Substitutions in a minibinder directed at endoribonuclease YbeY

The starting design was a helical minibinder of 93 residues, set against the endoribonuclease YbeY from Caldalkalibacillus thermarum. All structures and binding changes described here were computational predictions, not experimental observations.

Target sequence: MIKVQIQDNHALLEEQHVRLLEELVATAARILNLGEGEISITLVNEEEIRELNRQYRNKDRPTDVLSFPMYEAEEWPQVLKTGEYLMLGDIIISVPRARAQAKELGHSFERELGFLLVHGLLHLVGYDHQDEESAQRMFQKQEDILSAHRLFR

Starting design: MSLLEEFLKESKGDLKEAFIALLEVILRFLEENGASEKQIKRVEKYLSFRFSLIAINPNIFSYKEMRRKLRLIFKHIGIDEKSIEEFLKKILR

Predicted structure:
Amino acid sequence: MIKVQIQDNHALLEEQHVRLLEELVATAARILNLGEGEISITLVNEEEIRELNRQYRNKDRPTDVLSFPMYEAEEWPQVLKTGEYLMLGDIIISVPRARAQAKELGHSFERELGFLLVHGLLHLVGYDHQDEESAQRMFQKQEDILSAHRLFR
Amino acid sequence: MSLLEEFLKESKGDLKEAFIALLEVILRFLEENGASEKQIKRVEKYLSFRFSLIAINPNIFSYKEMRRKLRLIFKHIGIDEKSIEEFLKKILR
């Protein structure tokens, strides 16, 4: 079981959305066959994520999600083999950005919020989308997790 | 008084400045306790982000959670429990 630590200092989410994030992590952990561990999720406004993006990506602009893994992708096979407690890392989500993107894309806020969470989580555990094959694997895994919660495109 | 409390006093409550000082102490502890260069760089990268996040969102910080996370990081690196607990007691309230 992956313990979920959620911080929402500005009360950007309602309780139902916080529960959705917790449930999505539980589903992802099951589908990915993750053992015991933890993940930190921080909900922020655009200014806060812009500042983080500036500091860490040298991009002085808002973004929708940032992921900060504890382990690099190549480390994961050994980490999983030990059976030790998994420190996945941090996911930072801009809630105002997610709301705007949901409207732009024509789908629910819940679908967009869930997508950003699952996308960030897959990055924490070493998925990427640098080429067509890795992108397809990551996309399929995202859809597997999201569809379990009826969060369809 | 713990080292973080001393750093906060010296920085006049500037959390970012205090965390920069604390990170240096943590990285030295890792080096002295046999952490590899790769492990030190990984911890530096992660904690540098974490401390910046806390500086932007101070209500995230708690001594209990910081101690707990650092304990897990140090244990995963392979540092013995006694050394971990002595160090954590020194740096955090």
């Amino acid at each position: 079981m992956i313990k979920v630590q959620i911080q929402d200092n500005h009360a950007l989410l309602e309780e139902q959305h916080v529960r959705l994030l917790e449930e999505l992590v539980a589903t992802a952990a099951r589908i990915l066959n993750l053992g015991e561990g933890e993940i930190s999720i921080t909900l922020v406004n655009e200014e806060e994520i812009r500042e983080l993006n500036r500091q860490y990506r040298n991009k002085d602009r808002p973004t929708d999600v940032l992921s900060f893994p504890m382990y690099e992708a190549e480390e994961w096979p050994q980490v999983l083999k030990t059976g030790e407690y998994l420190m996945l890392g941090d996911i930072i989500i801009s809630v105002p950005r997610a709301r705007a993107q949901a409207k732009e894309l024509g789908h629910s806020f819940e679908r967009e919020l869930g997508f950003l969470l699952v996308h960030g989580l897959l990055h924490l555990v070493g998925y990427d989308h640098q080429d067509e094959e890795s992108a397809q694997r990551m996309f399929q895994k995202q859809e597997d997790i999201l569809s379990a919660h009826r969060l369809f495109r | 008084m713990s080292l973080l409390e001393e750093f906060l006093k010296e920085s006049k409550g500037d959390l970012k400045e205090a965390f920069i000082a604390l990170l240096e102490v943590i990285l030295r502890f890792l080096e002295e306790n046999g952490a590899s260069e790769k492990q030190i760089k990984r911890v530096e990268k992660y904690l540098s982000f974490r401390f910046s996040l806390i500086a932007i969102n101070p209500n995230i910080f708690s001594y209990k959670e910081m101690r707990r996370k650092l304990r897990l990081i140090f244990k995963h690196i392979g540092i013995d429990e006694k050394s971990i607990e002595e160090f954590l007691k020194k740096i955090l309230r």

The binder lay on the target through its third and fourth helices and the intervening loop. On helix 3, F49 packed against target Y56, F68, D90 and I92, and L53 against target T42, L52 and I92. Binder Y46 hydrogen-bonded to target D90, while binder R42, K45 and R50 formed salt bridges with target E75, E72 and D90, respectively. On helix 4, R68 and K69 paired with target E38, L72 and I73 rested on target M87, and H76 reached target Y71 and E84. This design served as the first lead.

Round 1. The predicted change in binding for K16S was negligible. On binder helix 2, the lysine had only grazed target Q55, and the serine made no lasting contact, so there was probably little to lose. The starting design remained the current lead.

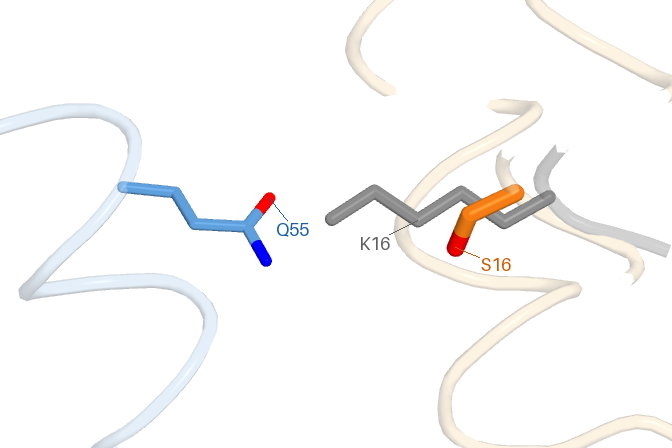
K16S beside target Q55, with the old side chain in gray, the new one in orange and target residues in blue. Throughout, dashed lines are the polar contacts of just the one model drawn; a bond that most other predictions lack is treated as absent in the text.

Round 2. With R42K, predicted affinity stayed about where it was. The lysine on helix 3 preserved the salt bridge to target E75 but gave up the arginine's packing against target M70 and Y71. That packing appeared dispensable, and the lead was unchanged.

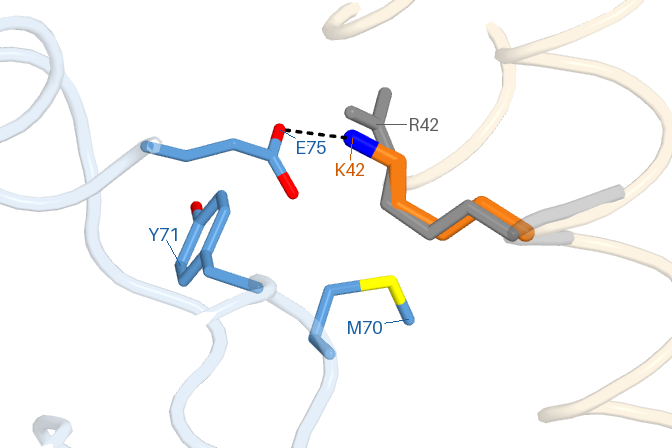
R42K with target M70, Y71 and E75.

Round 3. Under the combination K38R, R42E and L53D, interaction with the target was predicted to be strongly disfavoured. Binder R38 gained a salt bridge to target E75, but binder E42 placed a negative charge near target E72 and E75. Binder D53 exchanged the leucine's nonpolar packing for a hydrogen bond to target T42 and lay near another carboxylate, target D90. Charge repulsion and lost packing were plausible causes, although their shares could not be separated. The variant was discarded.

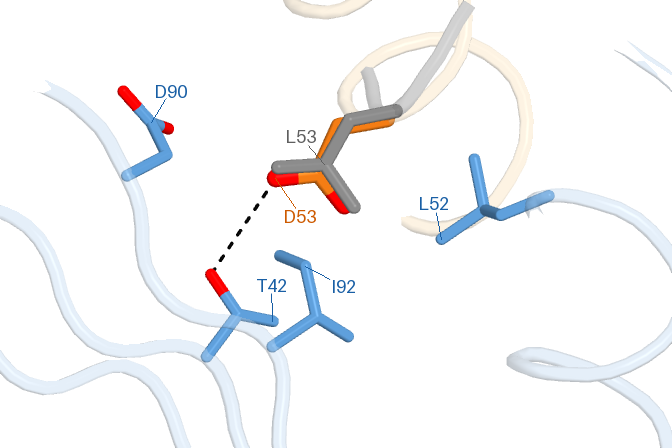
L53D with target T42, L52, D90 and I92.

Round 4. The S48D variant's affinity was estimated to be close to that of the current lead. The serine on helix 3 had made a backbone hydrogen bond involving target Y56, whereas the aspartate only brushed that residue. The bond seemed to matter little, and the serine was retained.

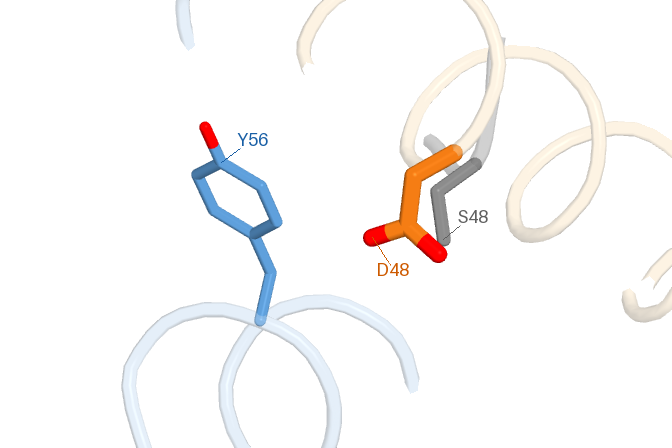
S48D beside target Y56.

Round 5. For R42G, F49V and L72I together, no appreciable change in binding was predicted. Binder G42 lost the arginine's contacts, though binder K38 found a salt bridge with target E74. The smaller V49 still packed against target Y56 and F68 but no longer reached D90 or I92. Binder I72 rested on target Y85 and M87, as the leucine had. None of these substitutions was adopted in this round.

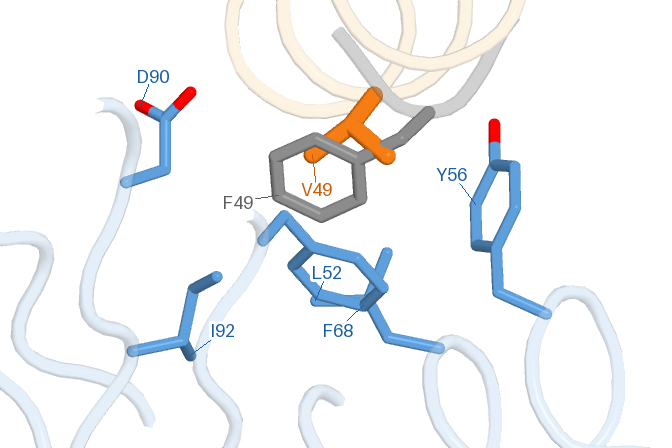
F49V with target L52, Y56, F68, D90 and I92.

Round 6. With F49V alone, modelled affinity was essentially unchanged. The valine again held on to target Y56 and F68, while binder Y46 lost its hydrogen bond to target D90 and gained packing against target M87. An aromatic ring at binder position 49 therefore appeared unnecessary. The lead stayed the same.

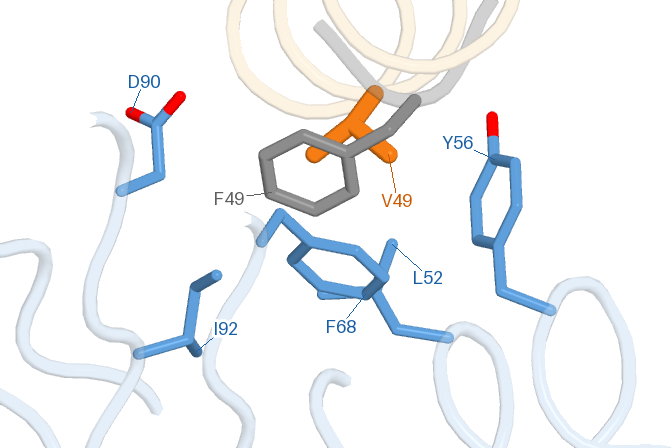
The single substitution F49V among target L52, Y56, F68, D90 and I92.

Round 7. Under R42Q, F49N and I73M, the interaction was expected to be largely unaffected. Binder Q42 traded the salt bridge for hydrogen bonds to the backbone of target P69 and M70. Binder N49, though polar, packed against target Y56 and F68, and binder M73 kept the isoleucine's contacts with target M70 and M87. The set was not carried forward, but it suggested that position 42 could do without a positive charge.

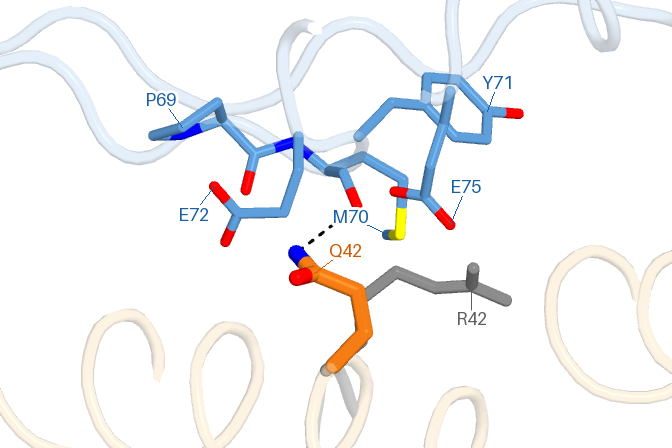
R42Q with target P69, M70, Y71, E72 and E75.

Round 8. The affinity of the F49M, I56L and L72F variant was estimated to be similar to the current lead's. Binder M49 retained the phenylalanine's partners except target I92. Binder L56 stayed against target E51 and L52 but left E48, and binder F72 still covered target Y85 and M87. These exchanges of one hydrophobic residue for another largely preserved the packing, and the lead stood.

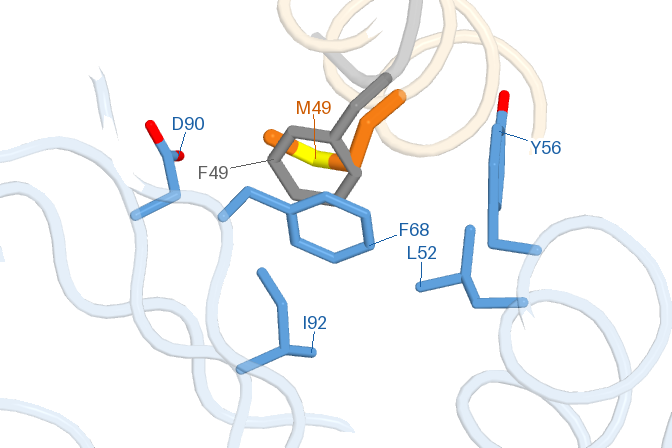
F49M with target L52, Y56, F68, D90 and I92.

Round 9. The predicted change for R68A, K69M and H76K, all on helix 4, was a decrease in binding. Both binder R68 and K69 lost their salt bridges to target E38, and the methionine, unable to reproduce the lysine's hydrogen bond to target S40, only skimmed target M87. Binder K76 formed a salt bridge with target E84 and a hydrogen bond to the backbone of target Y85. These gains apparently did not make up for leaving E38 without its partners, and the variant was set aside.

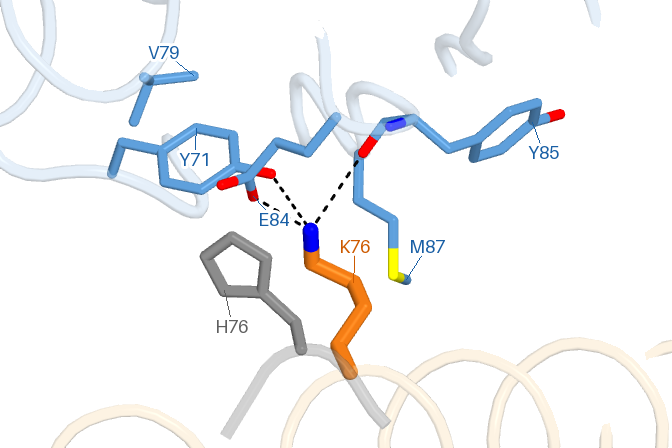
H76K with target Y71, E84, Y85 and M87.

Round 10. With R42H, F49W and K69L, predicted affinity fell. Binder H42 exchanged the salt bridge for hydrogen bonds to target E72 and the M70 backbone. Binder W49 kept the phenylalanine's packing, extended it to target L52 and hydrogen-bonded to target D90. Binder L69, however, lost the polar contacts with target E38 and S40. Removal of K69 was shared with round 9 and was a likely cause, though neither round isolated it. The lead was kept.

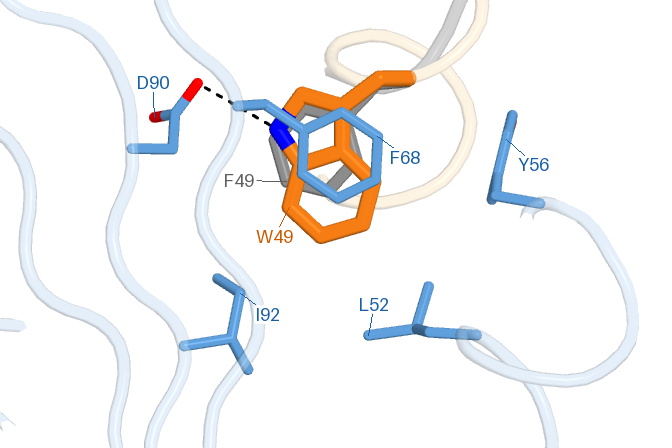
F49W with target L52, Y56, F68, D90 and I92.

Round 11. Under I20K, F49V and L72I, interaction with the target was predicted to be favoured. Position 20, on binder helix 2, made no stable target contact as either residue. Binder V49 packed against target Y56, F68 and D90, and binder I72 against target Y85 and M87. Binder Y46 left target D90 and gained contact with M87, while binder S48 and E65 gained hydrogen bonds to target Y56 and Q5, respectively. Round 5 had included F49V and L72I without benefit, but alongside R42G, so I20K could not be credited alone. The contacts offered no clear explanation. This variant became the current lead, carrying all three substitutions forward.

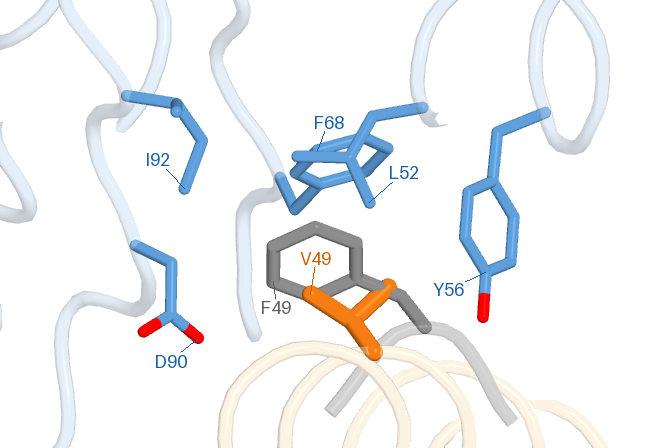
F49V in the round 11 variant, with target L52, Y56, F68, D90 and I92.

Round 12. The H76N variant's affinity was estimated to be higher than that of the current lead. In that lead, the histidine on helix 4 had packed against target E84 and Y85 and hydrogen-bonded to the Y85 backbone. The asparagine kept this bond and the E84 contact but no longer packed on Y85. A compact amide may have suited this target loop better, although no new contact accounted for the gain. H76N was added to the lead.

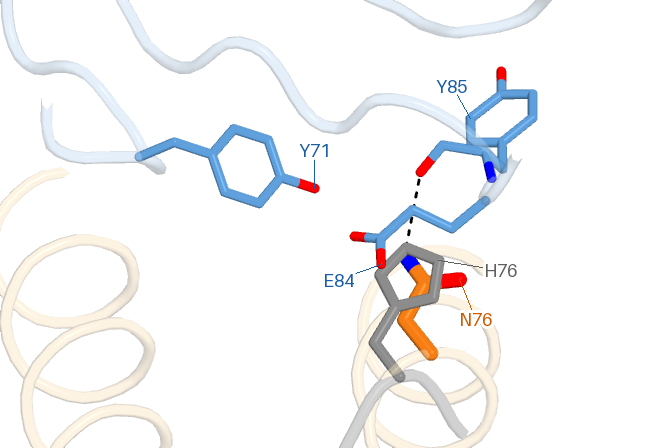
H76N with target Y71, E84 and Y85.

Round 13. For R50A, N57Q and I72S, a decrease in binding was computed. Binder A50 lost the arginine's salt bridge to target D90 and hydrogen bond to target S40. In the binder loop, Q57 extended its hydrogen bonding from target N9 to H10 and E48. Binder S72 hydrogen-bonded to target E38 and still touched M87, but lost the packing on Y85. The added hydrogen bonds seemed insufficient to replace a charge pair and a hydrophobic contact, and the set was rejected.

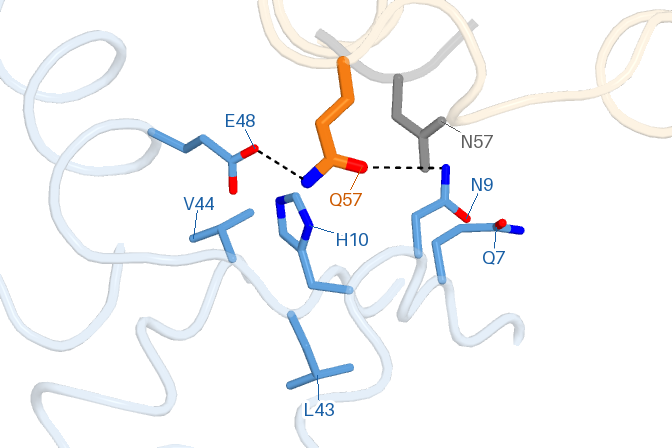
N57Q with target Q7, N9, H10 and E48.

Round 14. With R42K, Y46E and R50M, predicted affinity fell sharply. Binder K42 kept the salt bridge to target E75, and this substitution had been neutral in round 2. Binder E46 still touched target M70, but lost the tyrosine's packing on M87 and G89 and brought a negative charge near D90. Binder M50 simultaneously gave up the salt bridge to that aspartate. Replacing a favourable charge pair with a repulsive one probably drove the loss. The lead was unchanged.

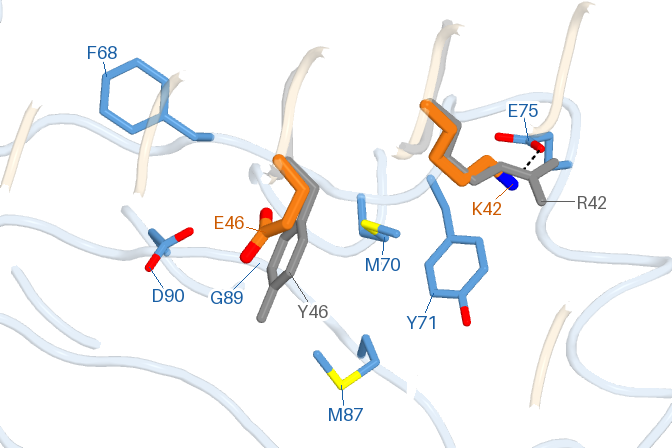
Y46E and R42K with target M70, Y71, E75, M87, G89 and D90.

Round 15. Under K38F, V49A and L53Y, the interaction was predicted to be disfavoured. Binder F38 lost the lysine's contact with target E75, and binder A49 touched only target F68. The larger Y53 hydrogen-bonded to target T42 and spread its packing from I92 to T42, L52 and F68. Both binder positions 48 and 49 lost their hydrogen bonds with target Y56, so a looser hold on that residue may have outweighed the tyrosine's added contacts. The variant was not retained.

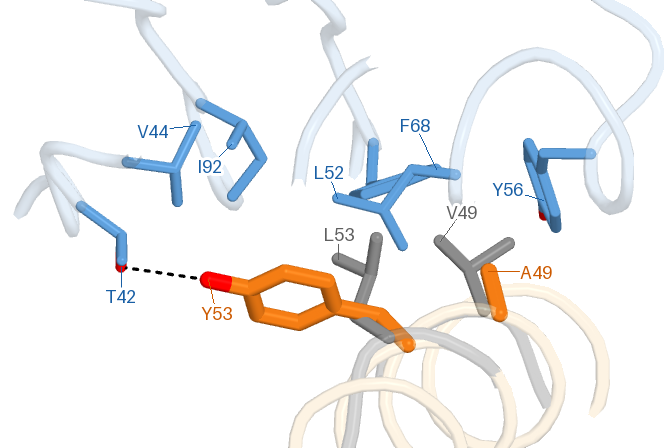
L53Y and V49A with target T42, L52, Y56, F68 and I92, the old binder overlaid on the new pose.

Round 16. The affinity of the Y46L, I56L and N57E variant was estimated to be lower than the current lead's. Binder L46 reached target M70 but no longer M87 or G89. Binder L56 lost the packing on target L52 and only grazed N9 and E48, while binder E57 touched target N9 without the asparagine's hydrogen bond. Because I56L had been tolerated in round 8, the other substitutions were the likelier causes. The lead was again kept.

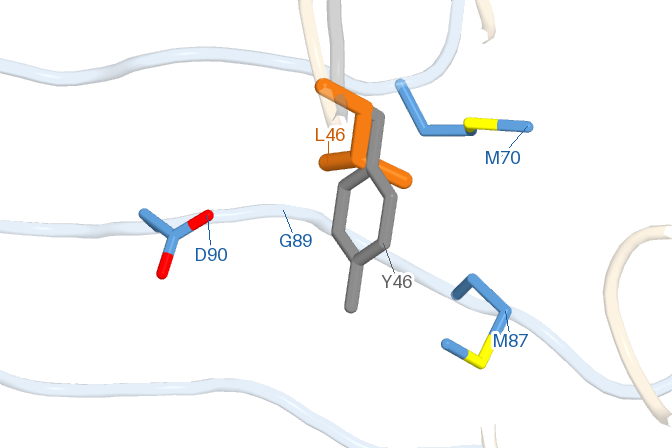
Y46L with target M70, M87, G89 and D90.

The best design overall was that of round 12, which carried I20K, F49V, L72I and H76N. It was predicted to bind better than the starting design, and its interface was modelled with confidence.

Final design: MSLLEEFLKESKGDLKEAFKALLEVILRFLEENGASEKQIKRVEKYLSVRFSLIAINPNIFSYKEMRRKLRIIFKNIGIDEKSIEEFLKKILR

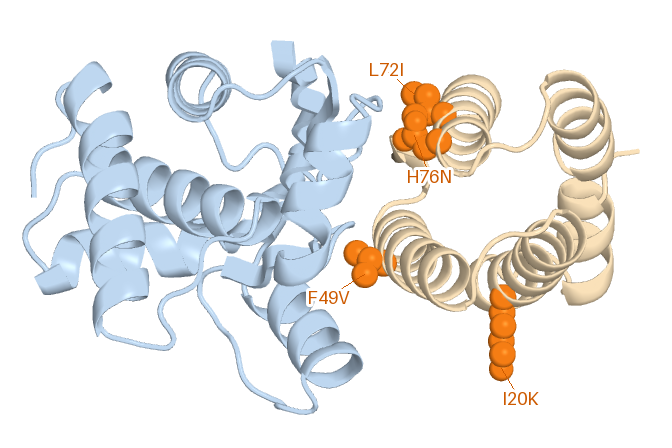
The final complex, with the target in pale blue, the binder in pale orange and the side chains that differ from the start as orange spheres.

Overall, the predictions favoured a binder that met this target's acidic residues with positive charges and covered the nonpolar patches between them. Much of the evidence came from combined substitutions, so most individual assignments remained inferences. The best-supported charges were binder R50, opposite target D90, and K69, alongside R68 opposite target E38. For packing, the predictions favoured tyrosine at binder position 46 over target M70 and M87, leucine at 53 against target I92, and hydrophobic residues at 56, against target L52, and at 72 and 73, around target M87.

Binder position 49 accepted varied side chains against target Y56 and F68, with valine sufficient, and position 42 tolerated lysine, glutamine or glycine. Asparagine was preferred to histidine at binder position 76, beside the backbone of target Y85, and was also retained at 57, opposite target N9. The largest predicted losses accompanied acidic residues at binder positions 42, 46 and 53, near target E72, E75 and D90. The predictions argued against those placements, and against removing R50 or K69, even where new contacts formed elsewhere.